Fitting a minibinder to a truncated hemoglobin

The surface our binder covers is a set of helices and neighbouring loops, lined with aromatic and aliphatic side chains and dotted with polar ones. It belongs to our target, a group 1 truncated hemoglobin from Shimazuella.

Here is the target sequence: MPTQTLFHELGGKETIALVVDNFYVKMLADEELKHFFDFTDMKKQKAHLTSFVSFAIGSQEAYKGKSMKDAHAHLQIKPVHFQKTAGHLIATLQELNVPQDKIDTIISKIAPLQDDIVTVKN

And here is the starting binder, 69 residues long: MSEEEEAAEEAIEAMRELVNEHLSDEEERELFMKEFEESQDFRFKVFMYKAIAGGNEGFIRVLLEEIKQ

Backbone model:
């Protein structure tokens, strides 16, 4: 039997699409975050995100190398934006009855990204 | 083909379209796509940028510059 991926364990693309749909209900209801999507085609955004997360969790590659070096150009993403986004993802997974151990795996992959993604600018 | 392979092919196709729209240099496009295909950590970073930034695809240039170091 091949080793099951997190993608398979969560229920495959249909489950991921449901997660993404419910995630964006929360994102678009959040007054701090919703402005990021003012000019977004949400059907296309959901399709992209579904595909991107499915691929990310569908690979079991054990990466042992170093992180990439710092980049000079950064988006205007504040800590609150990252934290609320992660929170909405976690809440969505909980509401859809994803077991906590699988949620913890996802957290372990996204939490270290905060320092890379978040910038503080004056 | 497995459901995982289908998801990967859809993601790669979608990312190729975005990369073609935002990177004019062929070597840069291939560098980005190679990292996307080969690194799970990079794919999670793409996911989080995409999830937060909506339609702002400036993350593609940000991530490319991180790859180039």
């Amino acid at each position: 039997m091949p080793t099951q991926t997190l993608f398979h364990e969560l229920g495959g693309k249909e489950t991921i699409a449901l997660v993404v749909d419910n995630f964006y209900v929360k994102m678009l209801a959040d007054e701090e975050l919703k402005h990021f999507f003012d000019f977004t085609d949400m059907k296309k955004q959901k399709a992209h995100l579904t595909s991107f997360v499915s691929f990310a969790i569908g690979s079991q590659e054990a990466y042992k190398g170093k992180s990439m070096k710092d980049a000079h150009a950064h988006l205007q993403i504040k800590p609150v934006h990252f934290q609320k986004t992660a929170g909405h993802l976690i809440a969505t997974l909980q509401e859809l009855n994803v077991p906590q151990d699988k949620i913890d795996t996802i957290i372990s992959k996204i939490a270290p990204l905060q320092d890379d993604i978040v910038t503080v600018k004056n | 083909m497995s459901e995982e392979e289908e998801a990967a092919e859809e993601a790669i196709e979608a990312m190729r379209e975005l990369v073609n729209e935002h990177l004019s240099d062929e070597e840069e496009r291939e560098l980005f796509m190679k990292e996307f295909e080969e690194s799970q950590d990079f794919r999670f970073k793409v996911f989080m940028y995409k999830a937060i930034a909506g339609g702002n695809e400036g993350f593609i240039r940000v991530l490319l510059e991180e790859i180039k170091q």

Every structure and binding effect I describe comes from computation, with nothing measured. Each candidate is built on the best design so far, the reference, and compared with it. Changes are always in the binder.

We begin with p.Met15Phe and p.Lys50Leu. Met15 rests on target Phe52, while Lys50 hydrogen-bonds to target Gln45 and lies along His48, Leu49 and Phe52. Scoring the pair suggests poorer binding. Both new residues keep the packing, but leucine cannot make lysine's side-chain hydrogen bond, which may be the cost.

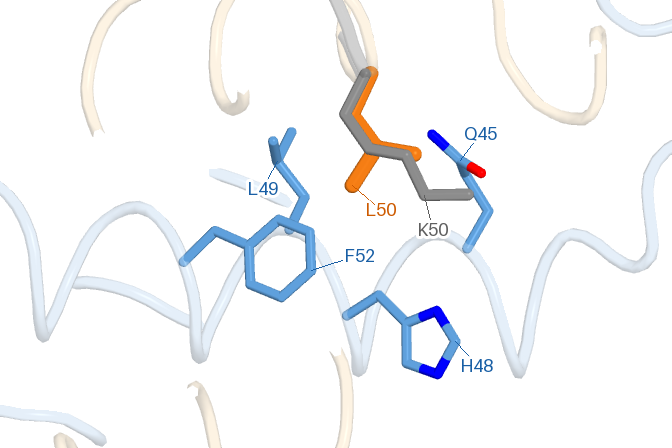
Here is p.Lys50Leu beside target Gln45, His48, Leu49 and Phe52, with the old side chain gray, the new one orange and target residues blue. Here and below, any dashes link polar atoms that lie close in one sampled model; the text counts only contacts that most of the models share.

Next come p.His22Tyr and p.Glu35Arg, at positions with no steady target contact. When they enter the reference, predicted binding improves, so we keep both. Neither new side chain settles on the target, and the gain has no direct explanation, though the backbone of binder Ala53 and Gly54 finds new hydrogen bonds to target Gln45, Phe36 and Thr40.

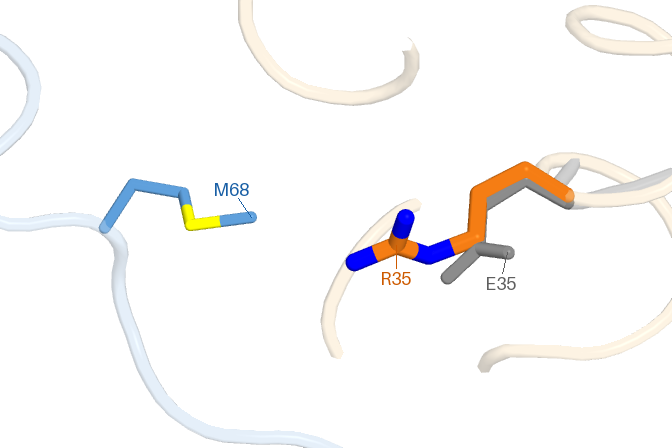
This is p.Glu35Arg with target Met68.

Now take p.Gln40Glu with p.Val62Ile. Gln40 hydrogen-bonds to target Lys109 and the backbone of Ala56, Ser59 and Glu61; Val62 touches target His72 and His74. This form is predicted to grip less tightly. Glu40 forms a salt bridge with Lys109, binder Asp41 loses its own, and Ile62 shifts to target Ala73 and Leu75. Placing an acid beside target Glu61 may be unfavorable, but either change could be responsible.

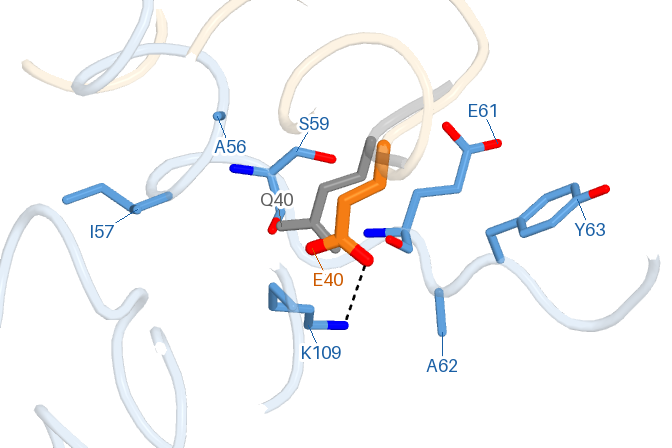
Around p.Gln40Glu are target Ala56, Ser59, Glu61 and Lys109.

Consider p.Phe36Tyr and p.Val62Ala. Binder Phe36 sits against target Phe52 and Phe55, and Val62 against the same histidines. As I read the prediction, this is a loss for binding. Tyr36 keeps only Phe55, while Ala62 touches His74 and bonds to His72 through its backbone. Perhaps a hydroxyl suits that aromatic patch poorly, though the smaller residue at 62 could also matter.

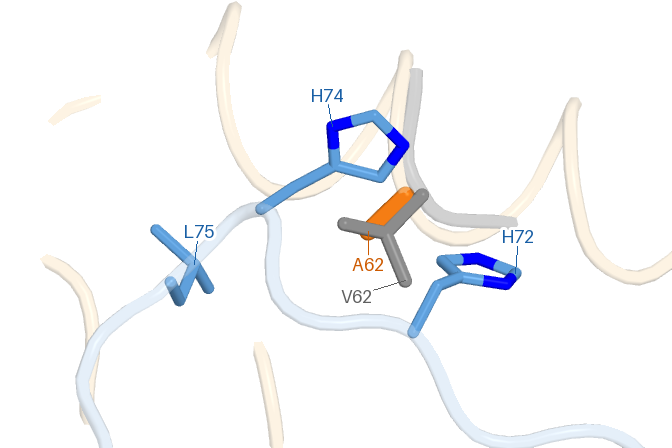
Here p.Val62Ala appears with target His72, His74 and Leu75.

The next candidate combines p.Phe36Leu, at that same aromatic patch, with p.Arg43Met. Arg43 lies across target Phe55 and Ala56 and hydrogen-bonds to Ser59. By the model's reckoning, this is a far weaker binder. No reliable bound arrangement emerges, so I can only suspect the missing ring, the missing polar tip, or both.

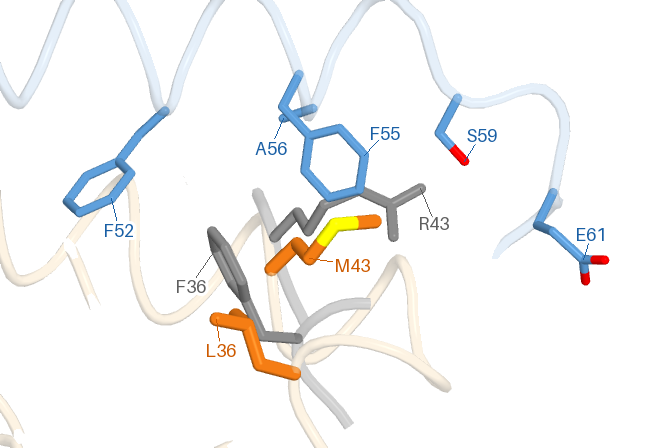
We see p.Arg43Met and p.Phe36Leu with target Phe52, Phe55, Ala56 and Ser59.

We turn to p.Phe47Gln and p.Ala51Ile. Phe47 nestles among target Leu49, Val53, Leu89 and Ile110; Ala51 meets target Phe23 and Leu49, with a backbone bond to Tyr24. Scoring suggests much poorer binding. The model cannot place this binder with confidence. A polar amide among oily residues and extra bulk in a tight corner are both plausible causes.

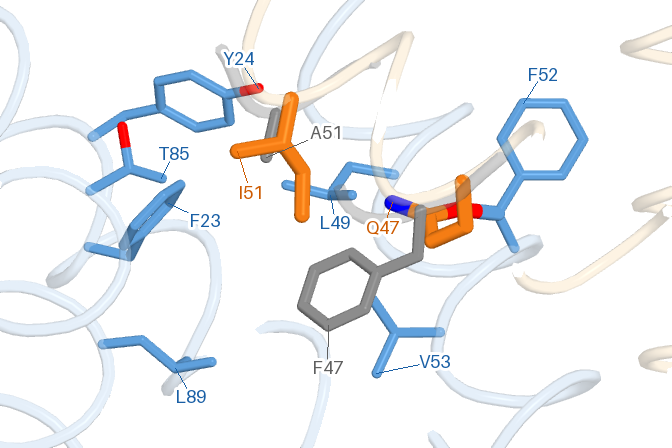
These are p.Ala51Ile and p.Phe47Gln amid target Phe23, Leu49, Val53 and Leu89.

Now for p.Tyr49Ile alone. Tyr49 covers target Leu75, Ile77 and Ile117 and hydrogen-bonds to the backbone of Asp116. With this change in the reference, modelled binding weakens. Ile49 reaches only Ile117, so in this setting the shorter side chain probably leaves hydrophobic surface uncovered.

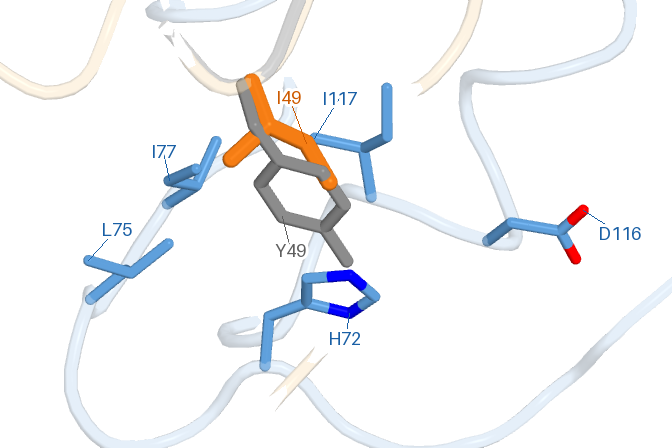
This view places p.Tyr49Ile near target Leu75, Ile77, Asp116 and Ile117.

With p.Ala53Met we visit a binder loop, where alanine offers only a backbone hydrogen bond to target Gln45. The methionine form is expected to grip more tightly, and it becomes the reference. Met53 keeps that bond and reaches target Phe36, Leu75 and Ile77. Its long, flexible side chain seems to fill hydrophobic space that alanine leaves empty.

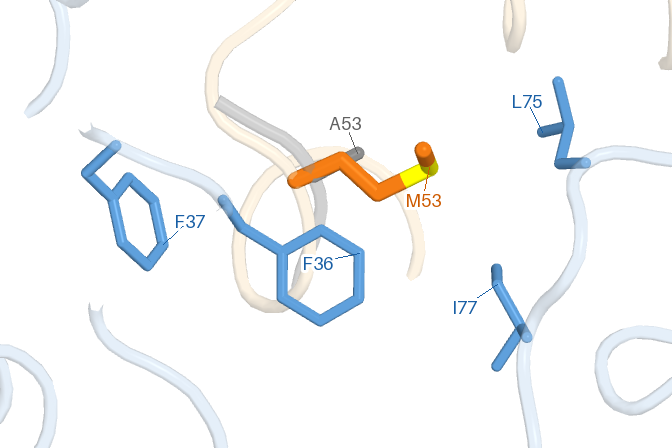
Here is p.Ala53Met among target Phe36, Phe37, Leu75 and Ile77.

What about p.Ala51Val, where alanine fits against target Phe23 and Leu49? The way I see the computation, it is a loss for binding. Valine touches the same partners, but binder Phe47 loses target Ile110, and the backbone of binder Lys50 loses its bond to target Tyr24. I infer that even modest added bulk nudges this helix out of its seat.

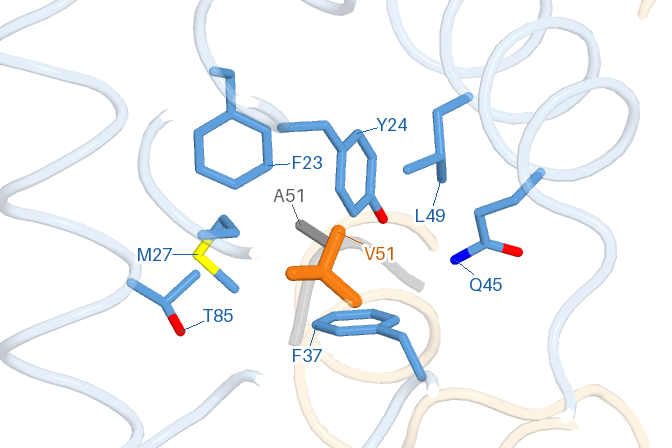
Target Phe23, Tyr24 and Leu49 surround p.Ala51Val.

Next we pair p.Asp25Ser with p.Lys50Phe. Asp25 has no lasting target contact, while Lys50 bonds to target Gln45 and Tyr24 and packs along His48, Leu49 and Phe52. The model rates this variant a weaker binder. Ser25 stays unengaged, and Phe50 keeps the packing but only the backbone bond to Gln45. As with leucine, the lost polar tip is a reasonable suspect, though neither is tested alone.

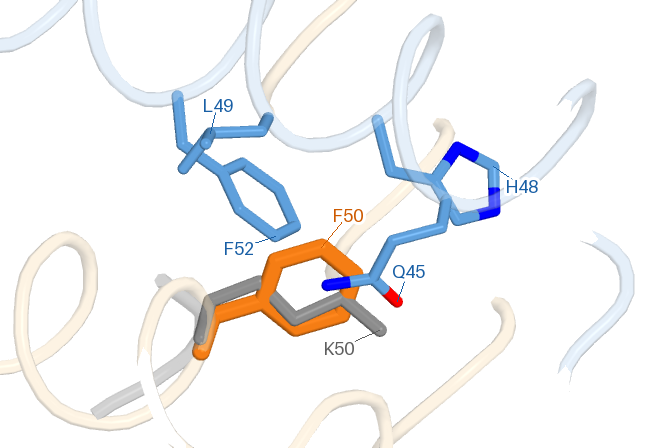
This is p.Lys50Phe against target Gln45, His48, Leu49 and Phe52.

At the binder's tail, p.Gln69Ile replaces a glutamine that just grazes target Met68. Scoring it suggests poorer binding. Ile69 does settle against Met68, yet binder Phe47 and Lys50 lose contacts elsewhere. The local chemistry does not explain the decline.

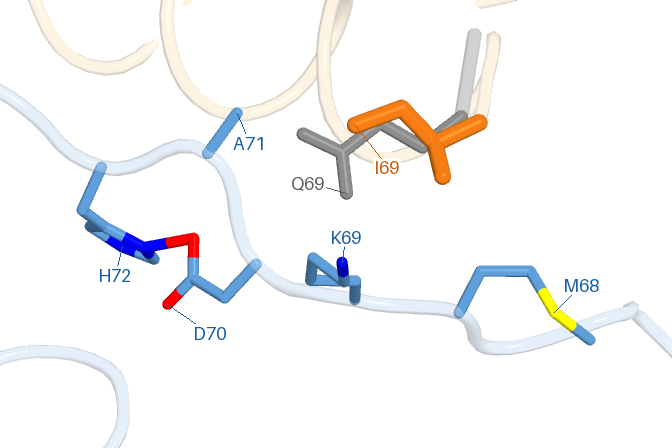
We see p.Gln69Ile by the target stretch from Met68 to His72.

Now come p.Leu18Gln and p.Phe36Ser. Leu18 leans on target His48 and Phe52, and binder Phe36 on target Phe52 and Phe55. When both are introduced, predicted binding falls sharply. Gln18 keeps its partners and adds a hydrogen bond to His48, but Ser36 loses Phe52, and the binder's first helix sheds some packing. The new bond apparently cannot make up for a thinner hydrophobic cluster.

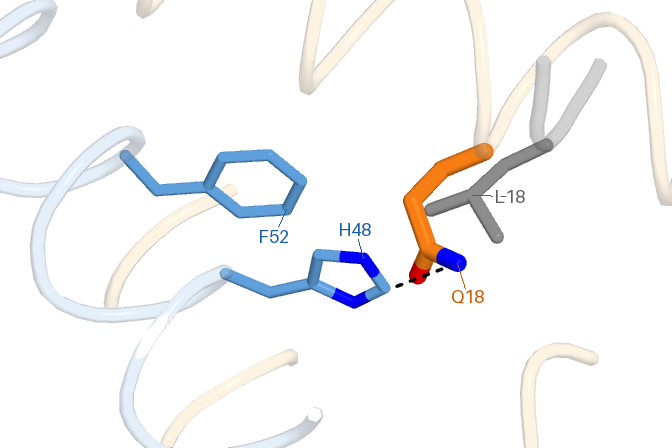
Here p.Leu18Gln faces target His48 and Phe52.

With p.Phe36Asn, that ring between target Phe52 and Phe55 is changed on its own. This form is predicted to grip far less tightly. Asn36 hardly reaches Phe55 and loses Phe52 altogether. The effect now belongs to one position, and the likely reason is that a small polar group cannot replace aromatic packing.

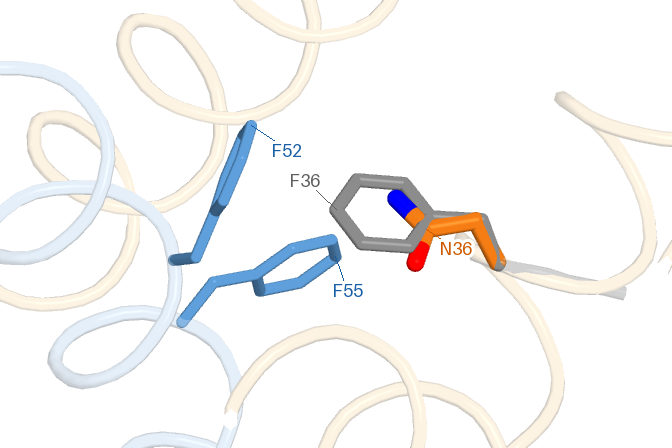
This shows p.Phe36Asn with target Phe52 and Phe55.

The next candidate carries p.Ala11Gly, p.Asp41Glu and p.Tyr49Ile. Ala11 touches target Ser51, Phe52 and Phe55; Asp41 sits near the like-charged target Glu61; Tyr49 covers target Leu75, Ile77 and Ile117. I read the prediction as a gain for binding, and all three carry forward. Gly11 makes little contact, and Ile49 holds Leu75 and Ile117. Glu41, though near target Asp116, bonds to Ser67 and, through its backbone, to Glu61. Binder Arg35, Ser39 and Arg43 also gain hydrogen bonds to that target loop, which may explain the improvement. No single change earns the credit. Notice that p.Tyr49Ile fares worse alone; here it has two companions, plus Met53 to cover Ile77.

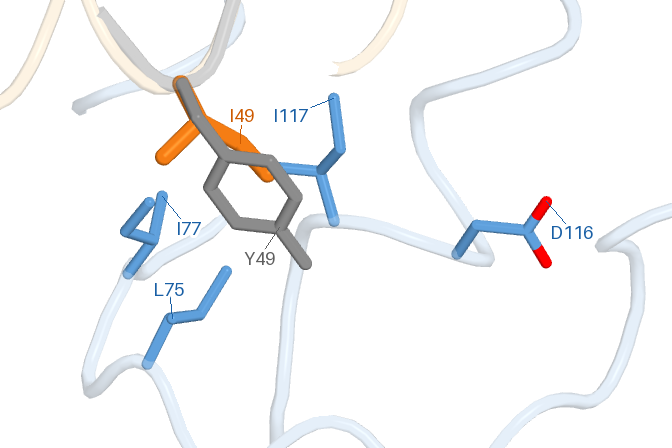
Here is p.Tyr49Ile with target Leu75, Ile77, Asp116 and Ile117.

Consider p.Ala7Val, p.Lys50Thr and p.Ala51Tyr together. Ala7 meets target Phe7 and Ser54; Lys50 bonds to target Gln45 and lies on Leu49 and Phe52; Ala51 occupies the corner by target Phe23. By the model's reckoning, this variant binds far more weakly. There is no trustworthy complex to inspect. Crowding at 51 would fit the valine result, but the other changes may contribute.

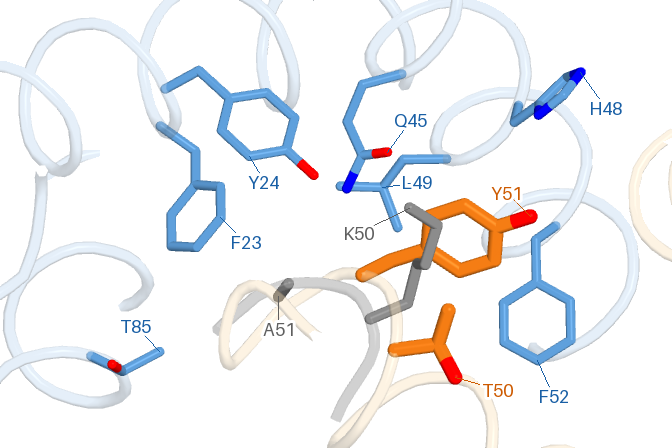
We see p.Ala51Tyr and p.Lys50Thr near target Phe23, Tyr24, Gln45 and Leu49.

We move to p.Ser39Thr and p.Phe47Ala. Ser39 hydrogen-bonds to target Glu61 and touches Tyr63, while Phe47 fills the space by target Leu49, Val53 and Leu89. Scoring suggests much poorer binding. Thr39 has no stable partner, and Ala47 only brushes its surroundings. An emptied pocket and a loosened loop could each be costly.

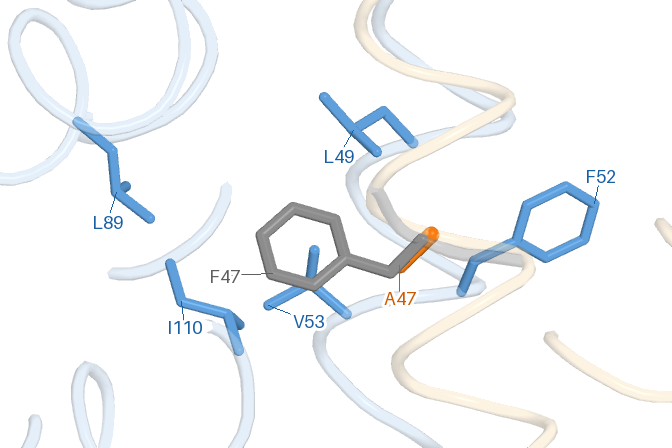
This is p.Phe47Ala among target Leu49, Val53, Leu89 and Ile110.

Now take p.Glu4Arg, p.Glu41Pro and p.Ile52Pro. Glu4 hydrogen-bonds to target Thr5, Glu41 bonds to target Glu61 and Ser67, and Ile52 packs against target Phe36, Ile77, Phe82 and Thr85. With these in the reference, modelled binding is greatly weakened. Arg4 keeps its packing but loses the hydrogen bond, and both prolines make only glancing contact. Proline lacks a backbone hydrogen to donate, so it plausibly distorts the helix carrying both positions.

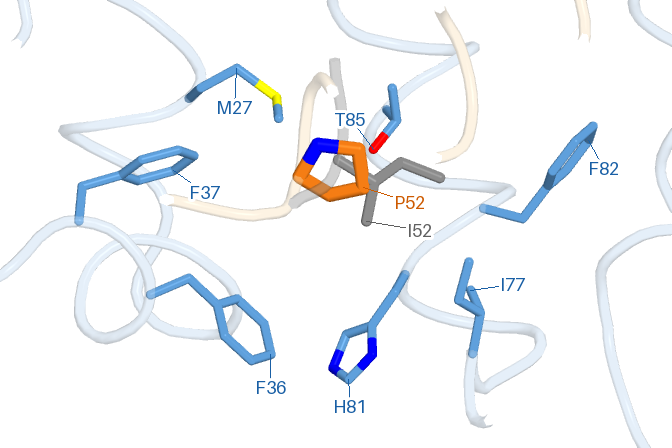
Here p.Ile52Pro lies near target Phe36, Ile77, Phe82 and Thr85.

Then there is p.Gln40Phe, replacing the glutamine that bonds to target Ala56, Ser59, Glu61 and Lys109. This form is predicted to grip about as tightly, and the reference stays. Phe40 lies against Ser59, Gln60, Glu61 and Lys109, so its packing may offset the lost hydrogen bonds.

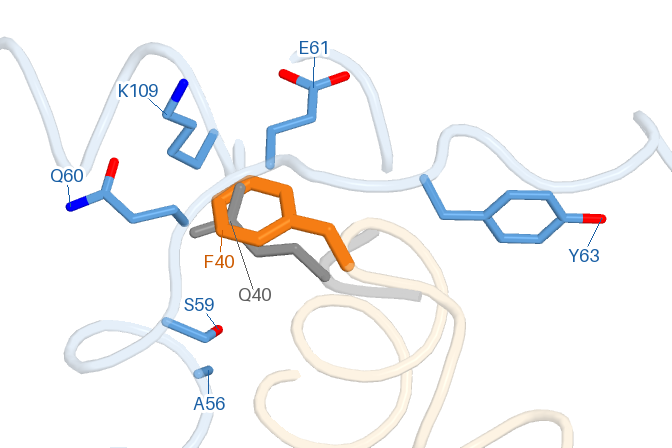
This shows p.Gln40Phe beside target Ser59, Gln60, Glu61 and Lys109.

Our best design therefore carries p.Ala11Gly, p.His22Tyr, p.Glu35Arg, p.Asp41Glu, p.Tyr49Ile and p.Ala53Met. It is predicted to bind far better than the starting design, with a confidently modelled interface.

Here is its sequence: MSEEEEAAEEGIEAMRELVNEYLSDEEERELFMKRFEESQEFRFKVFMIKAIMGGNEGFIRVLLEEIKQ

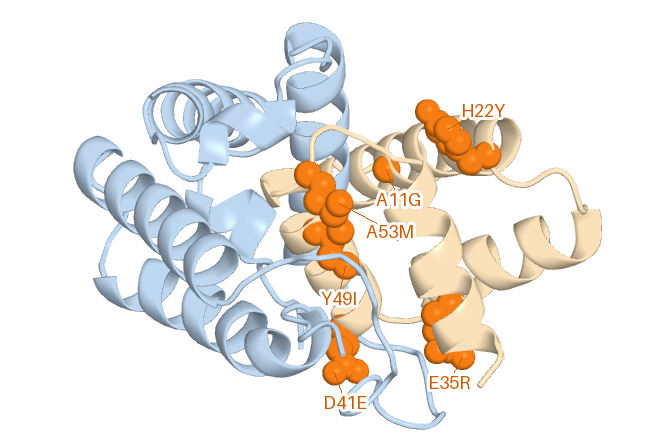
The whole final complex shows the target in pale blue, the binder in pale orange and the side chains that differ from the start as orange spheres.

So what does this target want? The predictions favor a hydrophobic core centred on the binder's third helix, with Phe44, Phe47, Met48 and Ile52 lying against the target's nonpolar side chains. The clearest lessons come from single changes: keep phenylalanine at binder position 36 against target Phe52 and Phe55, keep 51 as small as alanine beside target Phe23 and Leu49, and give 53 a long hydrophobic side chain that reaches target Ile77.

With less certainty, they favor a large nonpolar residue at 47, lysine at 50 to bond with target Gln45, and polar partners at 35, 39, 41 and 43 for the target loop from Ser59 to Ser67. Position 40 accepts glutamine or phenylalanine, and isoleucine at 49 seems to depend on its company. They argue against small or polar replacements for the buried rings, extra bulk at 51, prolines in the third helix, and assuming that one added contact improves the whole interface.